User: Which surface of the target does this minibinder cover?

The target, a DUF4431 domain-containing protein from Acinetobacter: MMNLKLILISFLFCSKVFALEQNSYIGQIQVEKFENEQNKTIKYDVISLKNPQNIYIPDEDLNLKNIKKIQLNYMDRKFKIVYKKPAKIICKDLYSADSIYHYTDVICIVDKILYK

The starting binder, 66 residues long: VKRTKNKVTVKLGPYATLAQRVSEAGTFFFLEIDDPDDPHYEVFEANSENGKKARAIFERALAEQQ

Structure prediction before any mutation:
Amino acid sequence: MMNLKLILISFLFCSKVFALEQNSYIGQIQVEKFENEQNKTIKYDVISLKNPQNIYIPDEDLNLKNIKKIQLNYMDRKFKIVYKKPAKIICKDLYSADSIYHYTDVICIVDKILYK
Amino acid sequence: VKRTKNKVTVKLGPYATLAQRVSEAGTFFFLEIDDPDDPHYEVFEANSENGKKARAIFERALAEQQ
């Protein structure tokens, strides 16, 4: 006998699992550099993807093609960063570039970093 | 005040902006300081300690600029 509450929880869980898997990326974390208008070097972390891929940003209804790297935003969280080691990044959110602080077409707000 | 589909940006000063982004993943606040001598860029979840401070600042600035 199935409980209606259990059925609703199962539907919500499946939707969240799909969203998390669609927001995960495999590659290596690397430091990249940008020289700003004042000739100062800005450093930022990206995940360089193992294989280029198309990325859909649902909240913006935006399809980005042939993405090779994604800038990482750690927020005020502390992550153990191991550069140039195969990793899986799970993104809490994805958003498109819209400021002078965005150096890739899409940016990941990092939720988890899993090393192999 | 600048508005897009899911993001509202307010000015806090000549070099500073604060934006609220609402997405399926939650609400986030984006602080940008475009001061060449002391640039800052921060993102906070709305329910974090800094996110709660950012929300209060954002709502006051929004009310003053509308």

Model: Its strands and loops cover an acidic patch formed by target Asp59, Glu60 and Asp93, the area around Met75, Lys92 and Tyr95, and a loop from Asp98 to His102. All structures and binding effects described here are computed predictions, not laboratory measurements.

User: What does swapping binder serine 23 to leucine do to the strength of the complex?

Model: It is predicted to weaken it greatly. Ser23, on strand 3, rests against target Asp59 and hydrogen-bonds to Asp93. Leucine yields no reliable bound arrangement, plausibly because a greasy side chain suits these carboxylates poorly. The starting design remains the current lead.

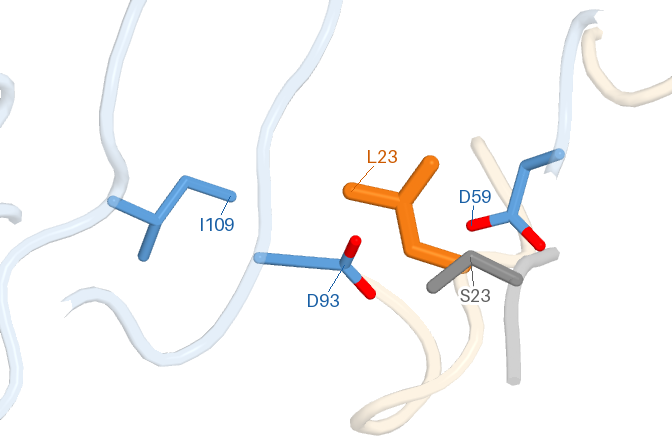
Serine 23 to leucine, with the old side chain gray, the new one orange, and target Asp59, Asp93 and Ile109 blue. Here and below, any dashes link polar atoms that lie close in one sampled model; only those that persist from model to model count as bonds in the text.

User: Does the histidine 40 to methionine variant outperform the current lead at binding?

Model: No, they are predicted to perform alike. His40, on strand 5, only grazes target Tyr101. Met40 hydrogen-bonds to it through the backbone, which requires no particular side chain. The swap is not kept.

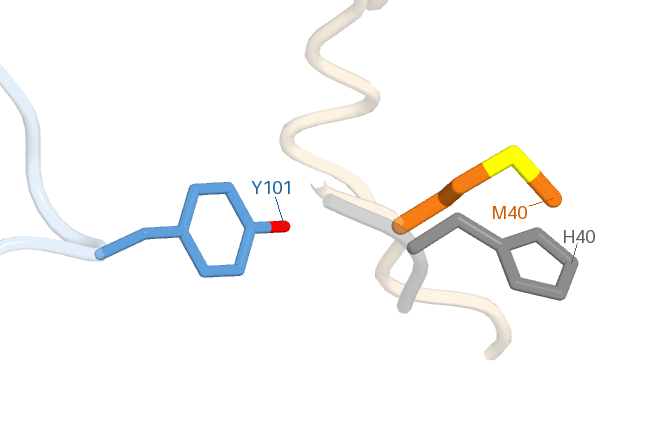
Histidine 40 to methionine, beside target Tyr101.

User: Which direction does binding move with isoleucine 33 to leucine?

Model: Predicted binding stays flat, so isoleucine remains. Either residue on strand 4 makes a backbone hydrogen bond to target Tyr101. Binder Asp34 gains a hydrogen bond to that tyrosine too, without evident benefit.

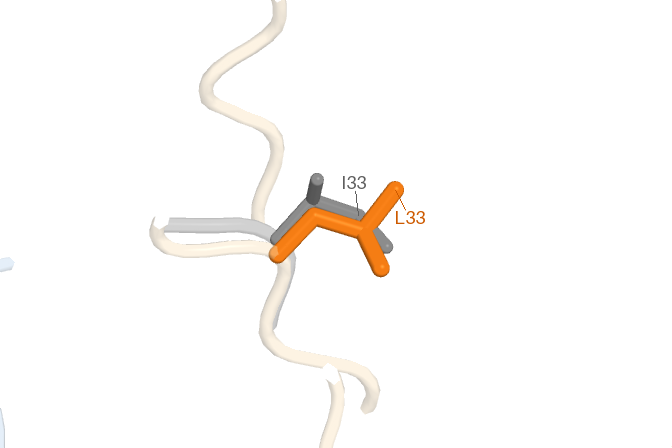
Isoleucine 33 to leucine, with no target residue near enough to draw.

User: Say what valine 43 to methionine does to the interaction.

Model: It loosens the modelled interaction and is dropped. Val43, on strand 5, nestles against target Asn73 and Met75, whereas the variant cannot be placed with confidence. Both side chains are nonpolar, so methionine's length or flexibility may be the trouble.

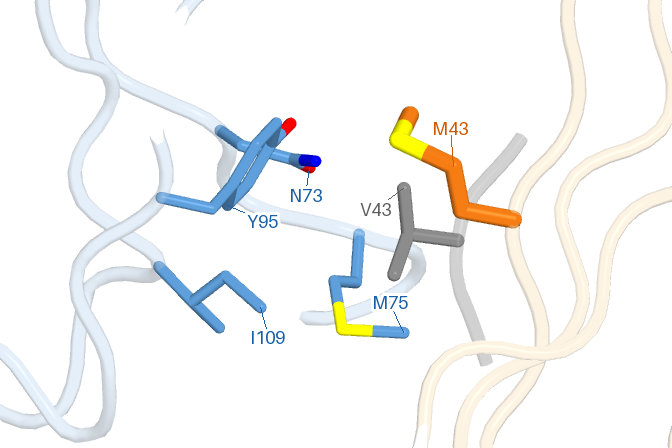
Valine 43 to methionine, among target Asn73, Met75, Tyr95 and Ile109.

User: With proline 39 to tryptophan and histidine 40 to leucine, does the binder hold more tightly?

Model: No, predicted binding is weaker, and neither swap stays. Loop residue Pro39 touches target Tyr101, while tryptophan also reaches Asn36, Ile42 and Ile100. Leu40 replaces histidine's faint contact with a backbone hydrogen bond to target Tyr101. These added contacts do not explain the decline.

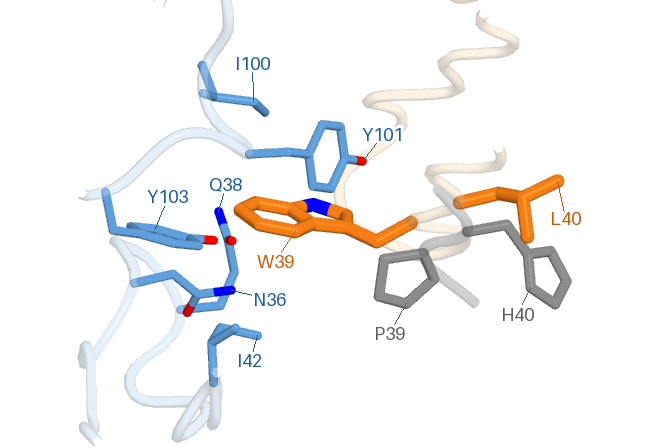
Proline 39 to tryptophan and histidine 40 to leucine, near target Asn36, Ile42, Ile100 and Tyr101.

User: What does glutamate 24 to arginine do to the strength of the complex?

Model: It strengthens it in the prediction. Glu24, in a loop, makes a backbone hydrogen bond to target Asp59 but also puts a negative charge beside it. Arginine preserves the bond and probably helps by removing that repulsion. This variant becomes the current lead.

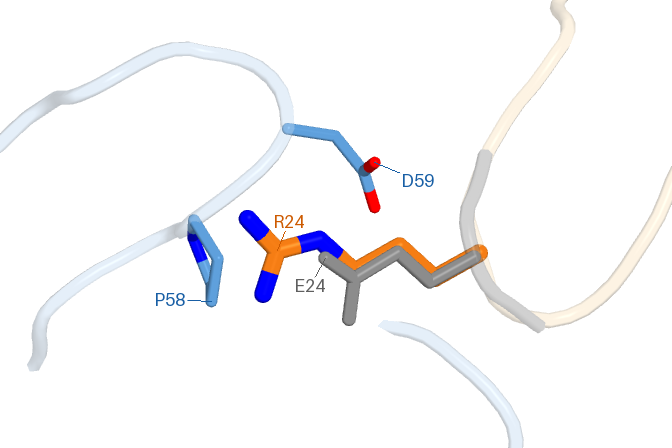
Glutamate 24 to arginine, beside target Pro58 and Asp59.

User: Does serine 23 to asparagine, with phenylalanine 28 to isoleucine, outperform that lead?

Model: No, it is predicted to underperform and is set aside. Asn23 keeps the hydrogen bond to target Asp93 but stops touching Asp59. On strand 4, Phe28 spans target Met75, Lys92, Asp93 and Ile109; isoleucine misses Met75 and Ile109. Nearby, binder Arg24 loses its bond to target Asp59, while binder Arg21 gains a salt bridge there. Reduced nonpolar packing may matter, but this step cannot separate the swaps.

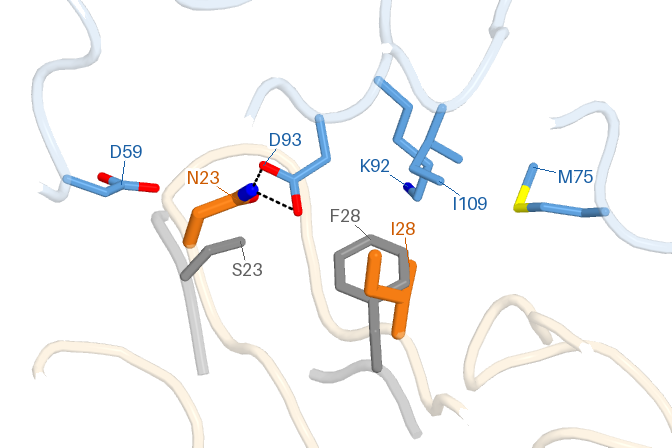
Serine 23 to asparagine and phenylalanine 28 to isoleucine, with target Asp59, Met75, Lys92, Asp93 and Ile109.

User: Which way does binding move with arginine 24 to histidine?

Model: Nowhere notable, by prediction, so Arg24 stays. Histidine retains the backbone bond to target Asp59 and adds side-chain hydrogen bonding and packing there. That suggests shedding glutamate's negative charge matters more than having arginine specifically.

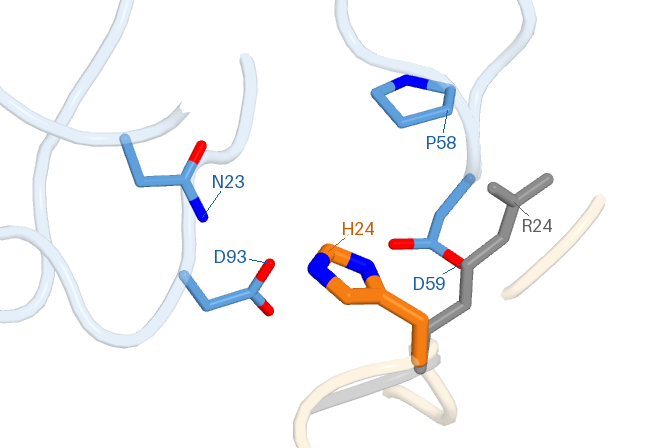
Arginine 24 to histidine, near target Asn23, Pro58, Asp59 and Asp93.

User: Tell me what arginine 21 to phenylalanine does to the interaction.

Model: It loosens the predicted interaction drastically. From strand 3, Arg21 forms salt bridges with target Glu60 and Asp93, hydrogen-bonds to the Leu94 backbone and lies against Tyr95. Phenylalanine offers neither charge nor hydrogen bonds, which likely explains why no convincing complex emerges. Arginine stays.

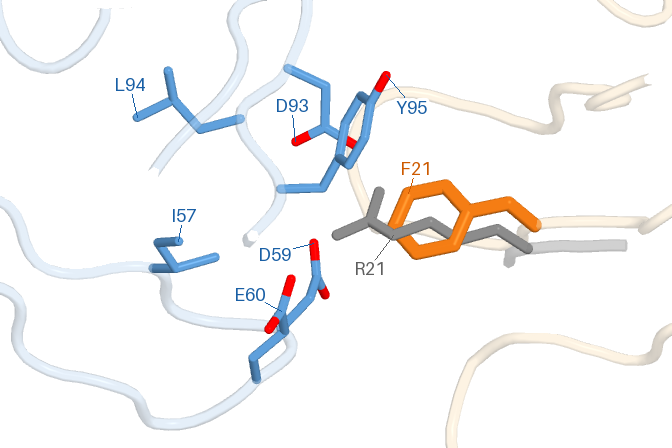
Arginine 21 to phenylalanine, facing target Glu60, Asp93, Leu94 and Tyr95.

User: Does the phenylalanine 44 to tryptophan variant bind more tightly than the current lead?

Model: Yes, it is predicted to, and it takes over as lead. Phe44, on strand 5, has no consistent target contact, while the larger tryptophan just brushes target Met75 and Asp76. Extra reach may help, though such light contact hardly explains the gain.

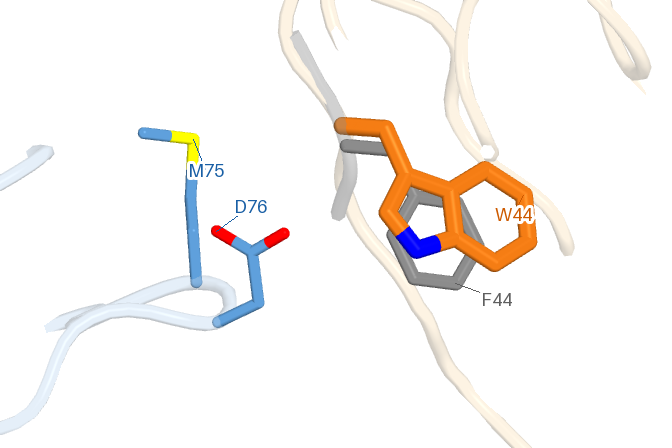
Phenylalanine 44 to tryptophan, beside target Met75 and Asp76.

User: What do arginine 21 to glutamate and glutamate 45 to lysine do to the complex?

Model: They are expected to weaken it severely, and both are discarded. Binder Arg21 pairs with target Glu60 and Asp93, while binder Glu45, on strand 5, pairs with target Lys92 and touches Met75. The variant has no dependable placement. Each reversal would turn attraction into repulsion, though their separate costs are unknown.

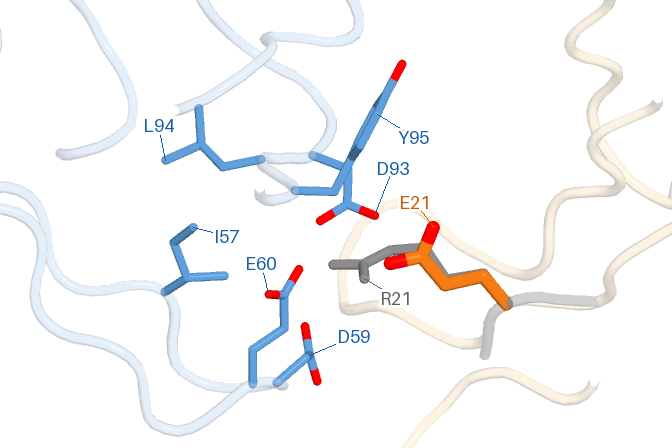
Arginine 21 to glutamate, overlaid on the earlier design's pose, near target Asp59, Glu60 and Asp93.

User: Does serine 23 to arginine, with glutamate 45 to aspartate, outperform the current lead?

Model: Yes, its computed binding is better, and both swaps carry forward. Serine only touches target Asp59 and hydrogen-bonds to Asp93; arginine forms salt bridges with Asp59, Glu60 and Asp93 and bonds to the Leu94 backbone. Binder Arg21 gives up those Glu60, Asp93 and Leu94 partners and pairs with target Asp98. Binder Arg24 gains a salt bridge to target Asp59, and binder Trp44 settles against target Asp76. The shorter Asp45 keeps glutamate's contacts with target Met75 and Lys92. Fuller pairing with the acidic patch is a plausible cause, but neither swap is tested alone.

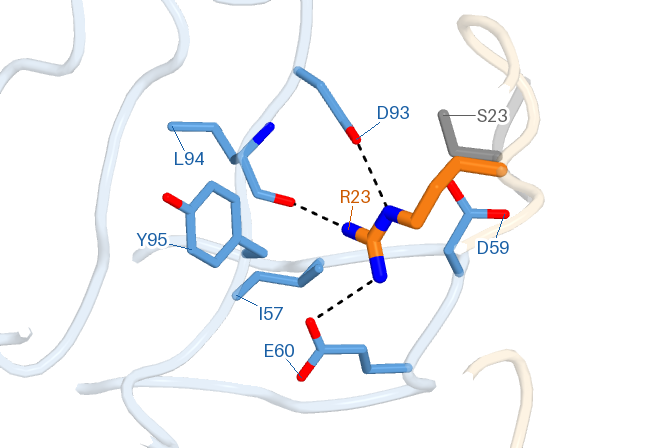
Serine 23 to arginine, facing target Asp59, Glu60, Asp93 and Leu94.

User: Which direction does binding move with phenylalanine 28 to asparagine and proline 36 to threonine?

Model: Steeply downward in the prediction, so the lead stands. Asn28 merely skims target Met75, abandoning the ring's broad packing. In the binder's loop, Thr36 keeps proline's contact with target Gln38 and adds a backbone bond to Asn36. Binder Asn50 also loses its hydrogen bond to target Asp76. The missing ring is the likelier culprit, though this step does not isolate it.

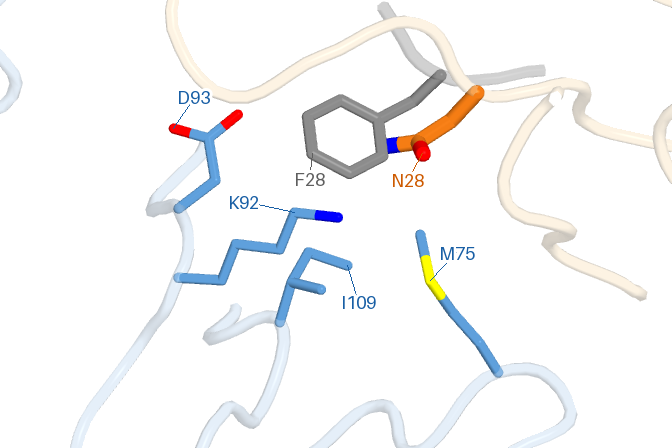
Phenylalanine 28 to asparagine, among target Met75, Lys92, Asp93 and Ile109.

User: Say what tyrosine 41 to isoleucine does to the interaction.

Model: Nothing notable; the modelled interaction holds. Tyr41, on strand 5, hydrogen-bonds to target Tyr95 and His102 and leans on Tyr101 and His102. Isoleucine keeps only the Tyr101 packing, so those hydrogen bonds seem dispensable. The lead retains tyrosine.

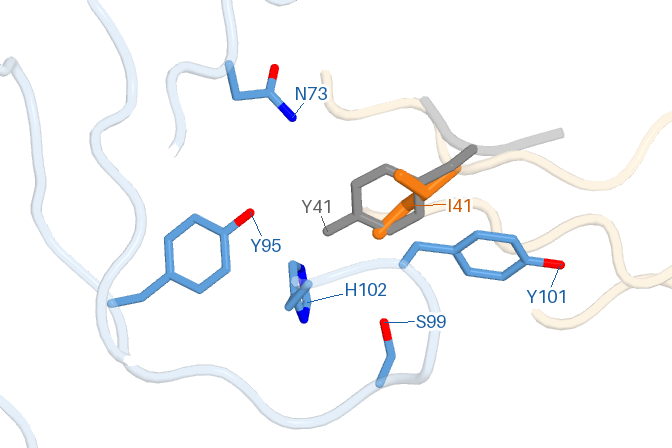
Tyrosine 41 to isoleucine, near target Tyr95, Tyr101 and His102.

User: Does proline 39 to phenylalanine, with tyrosine 41 to leucine, give tighter binding?

Model: No, predicted binding is essentially unchanged, and neither is adopted. Phe39 trades proline's contact with target Tyr101 for Gln38 and Ile100. Leu41 lacks tyrosine's hydrogen bonds but still meets target Tyr101 and His102, again suggesting that nonpolar packing suffices.

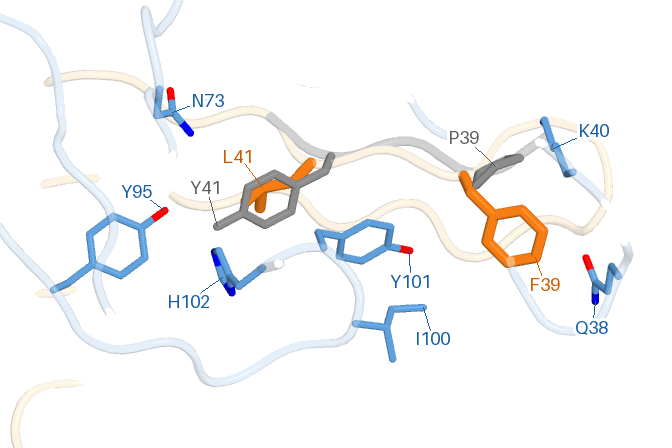
Proline 39 to phenylalanine and tyrosine 41 to leucine, with target Gln38, Ile100, Tyr101 and His102.

User: What does tyrosine 41 to arginine do to the strength of the complex?

Model: It sharply weakens the predicted complex and is rejected. Arginine touches target Tyr101 and bonds to its backbone, but loses Tyr95 and His102. Isoleucine loses those partners harmlessly, so the cost more likely comes from placing a charge among these rings.

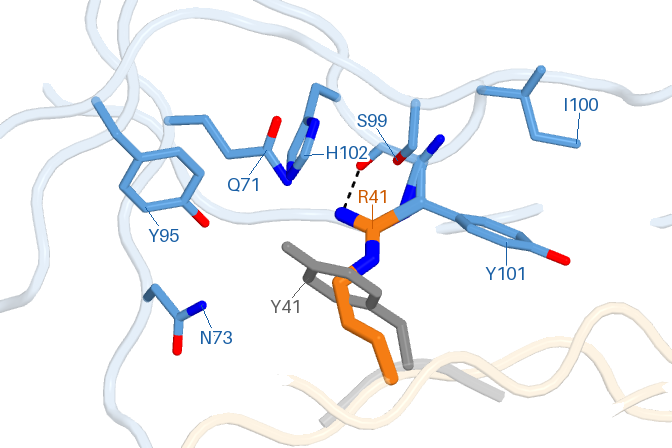
Tyrosine 41 to arginine, near target Tyr95, Tyr101 and His102.

User: Does the phenylalanine 30 to aspartate variant outperform the current lead?

Model: No, it is predicted to underperform badly, so Phe30 stays. That ring, on strand 4, lies against target Tyr95. Aspartate gives no trustworthy bound structure, perhaps because it removes aromatic packing and brings negative charge toward an already acidic surface.

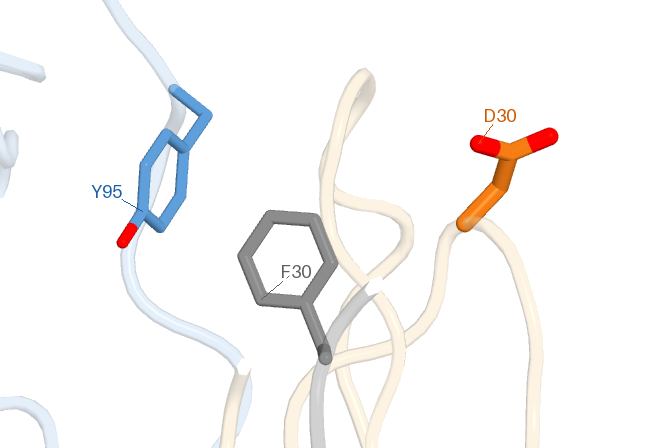
Phenylalanine 30 to aspartate, overlaid on the earlier design's pose, beside target Tyr95.

User: Which design is best overall?

Model: The one combining serine 23 to arginine, glutamate 24 to arginine, phenylalanine 44 to tryptophan and glutamate 45 to aspartate. It is predicted to bind far better than the start, with a confidently modelled interface.

Its sequence: VKRTKNKVTVKLGPYATLAQRVRRAGTFFFLEIDDPDDPHYEVWDANSENGKKARAIFERALAEQQ

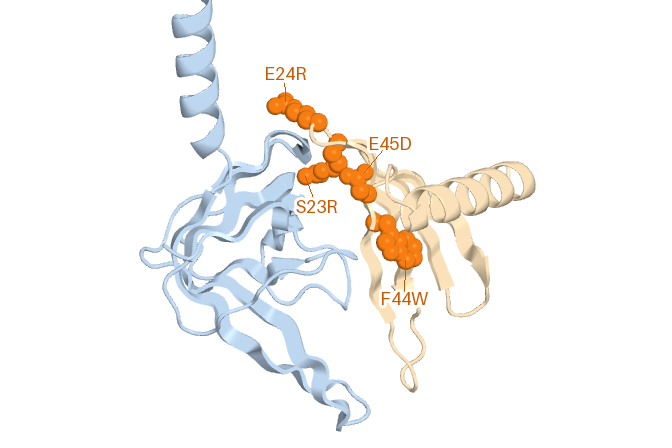
The whole final complex, with the target pale blue, the binder pale orange and the changed side chains as orange spheres.

User: What does this target want from a binder?

Model: The predictions favor matched charges around a nonpolar center. Arginines at binder positions 21, 23 and 24 engage target Asp59, Glu60, Asp93 and Asp98, with histidine an apparent alternative at 24. An acidic residue at binder position 45 meets target Lys92.

For packing, they favor binder Phe28 against target Met75 and Ile109, binder Phe30 against target Tyr95, a compact valine at 43 and tryptophan at 44. Binder position 41 accepts tyrosine, isoleucine or leucine.

They disfavor replacing binder Arg21, or placing leucine at 23, an acid at 24 or 30, arginine at 41 or methionine at 43. Smaller residues at 28 and tryptophan at 39 also look unfavorable, though that evidence comes only from paired swaps.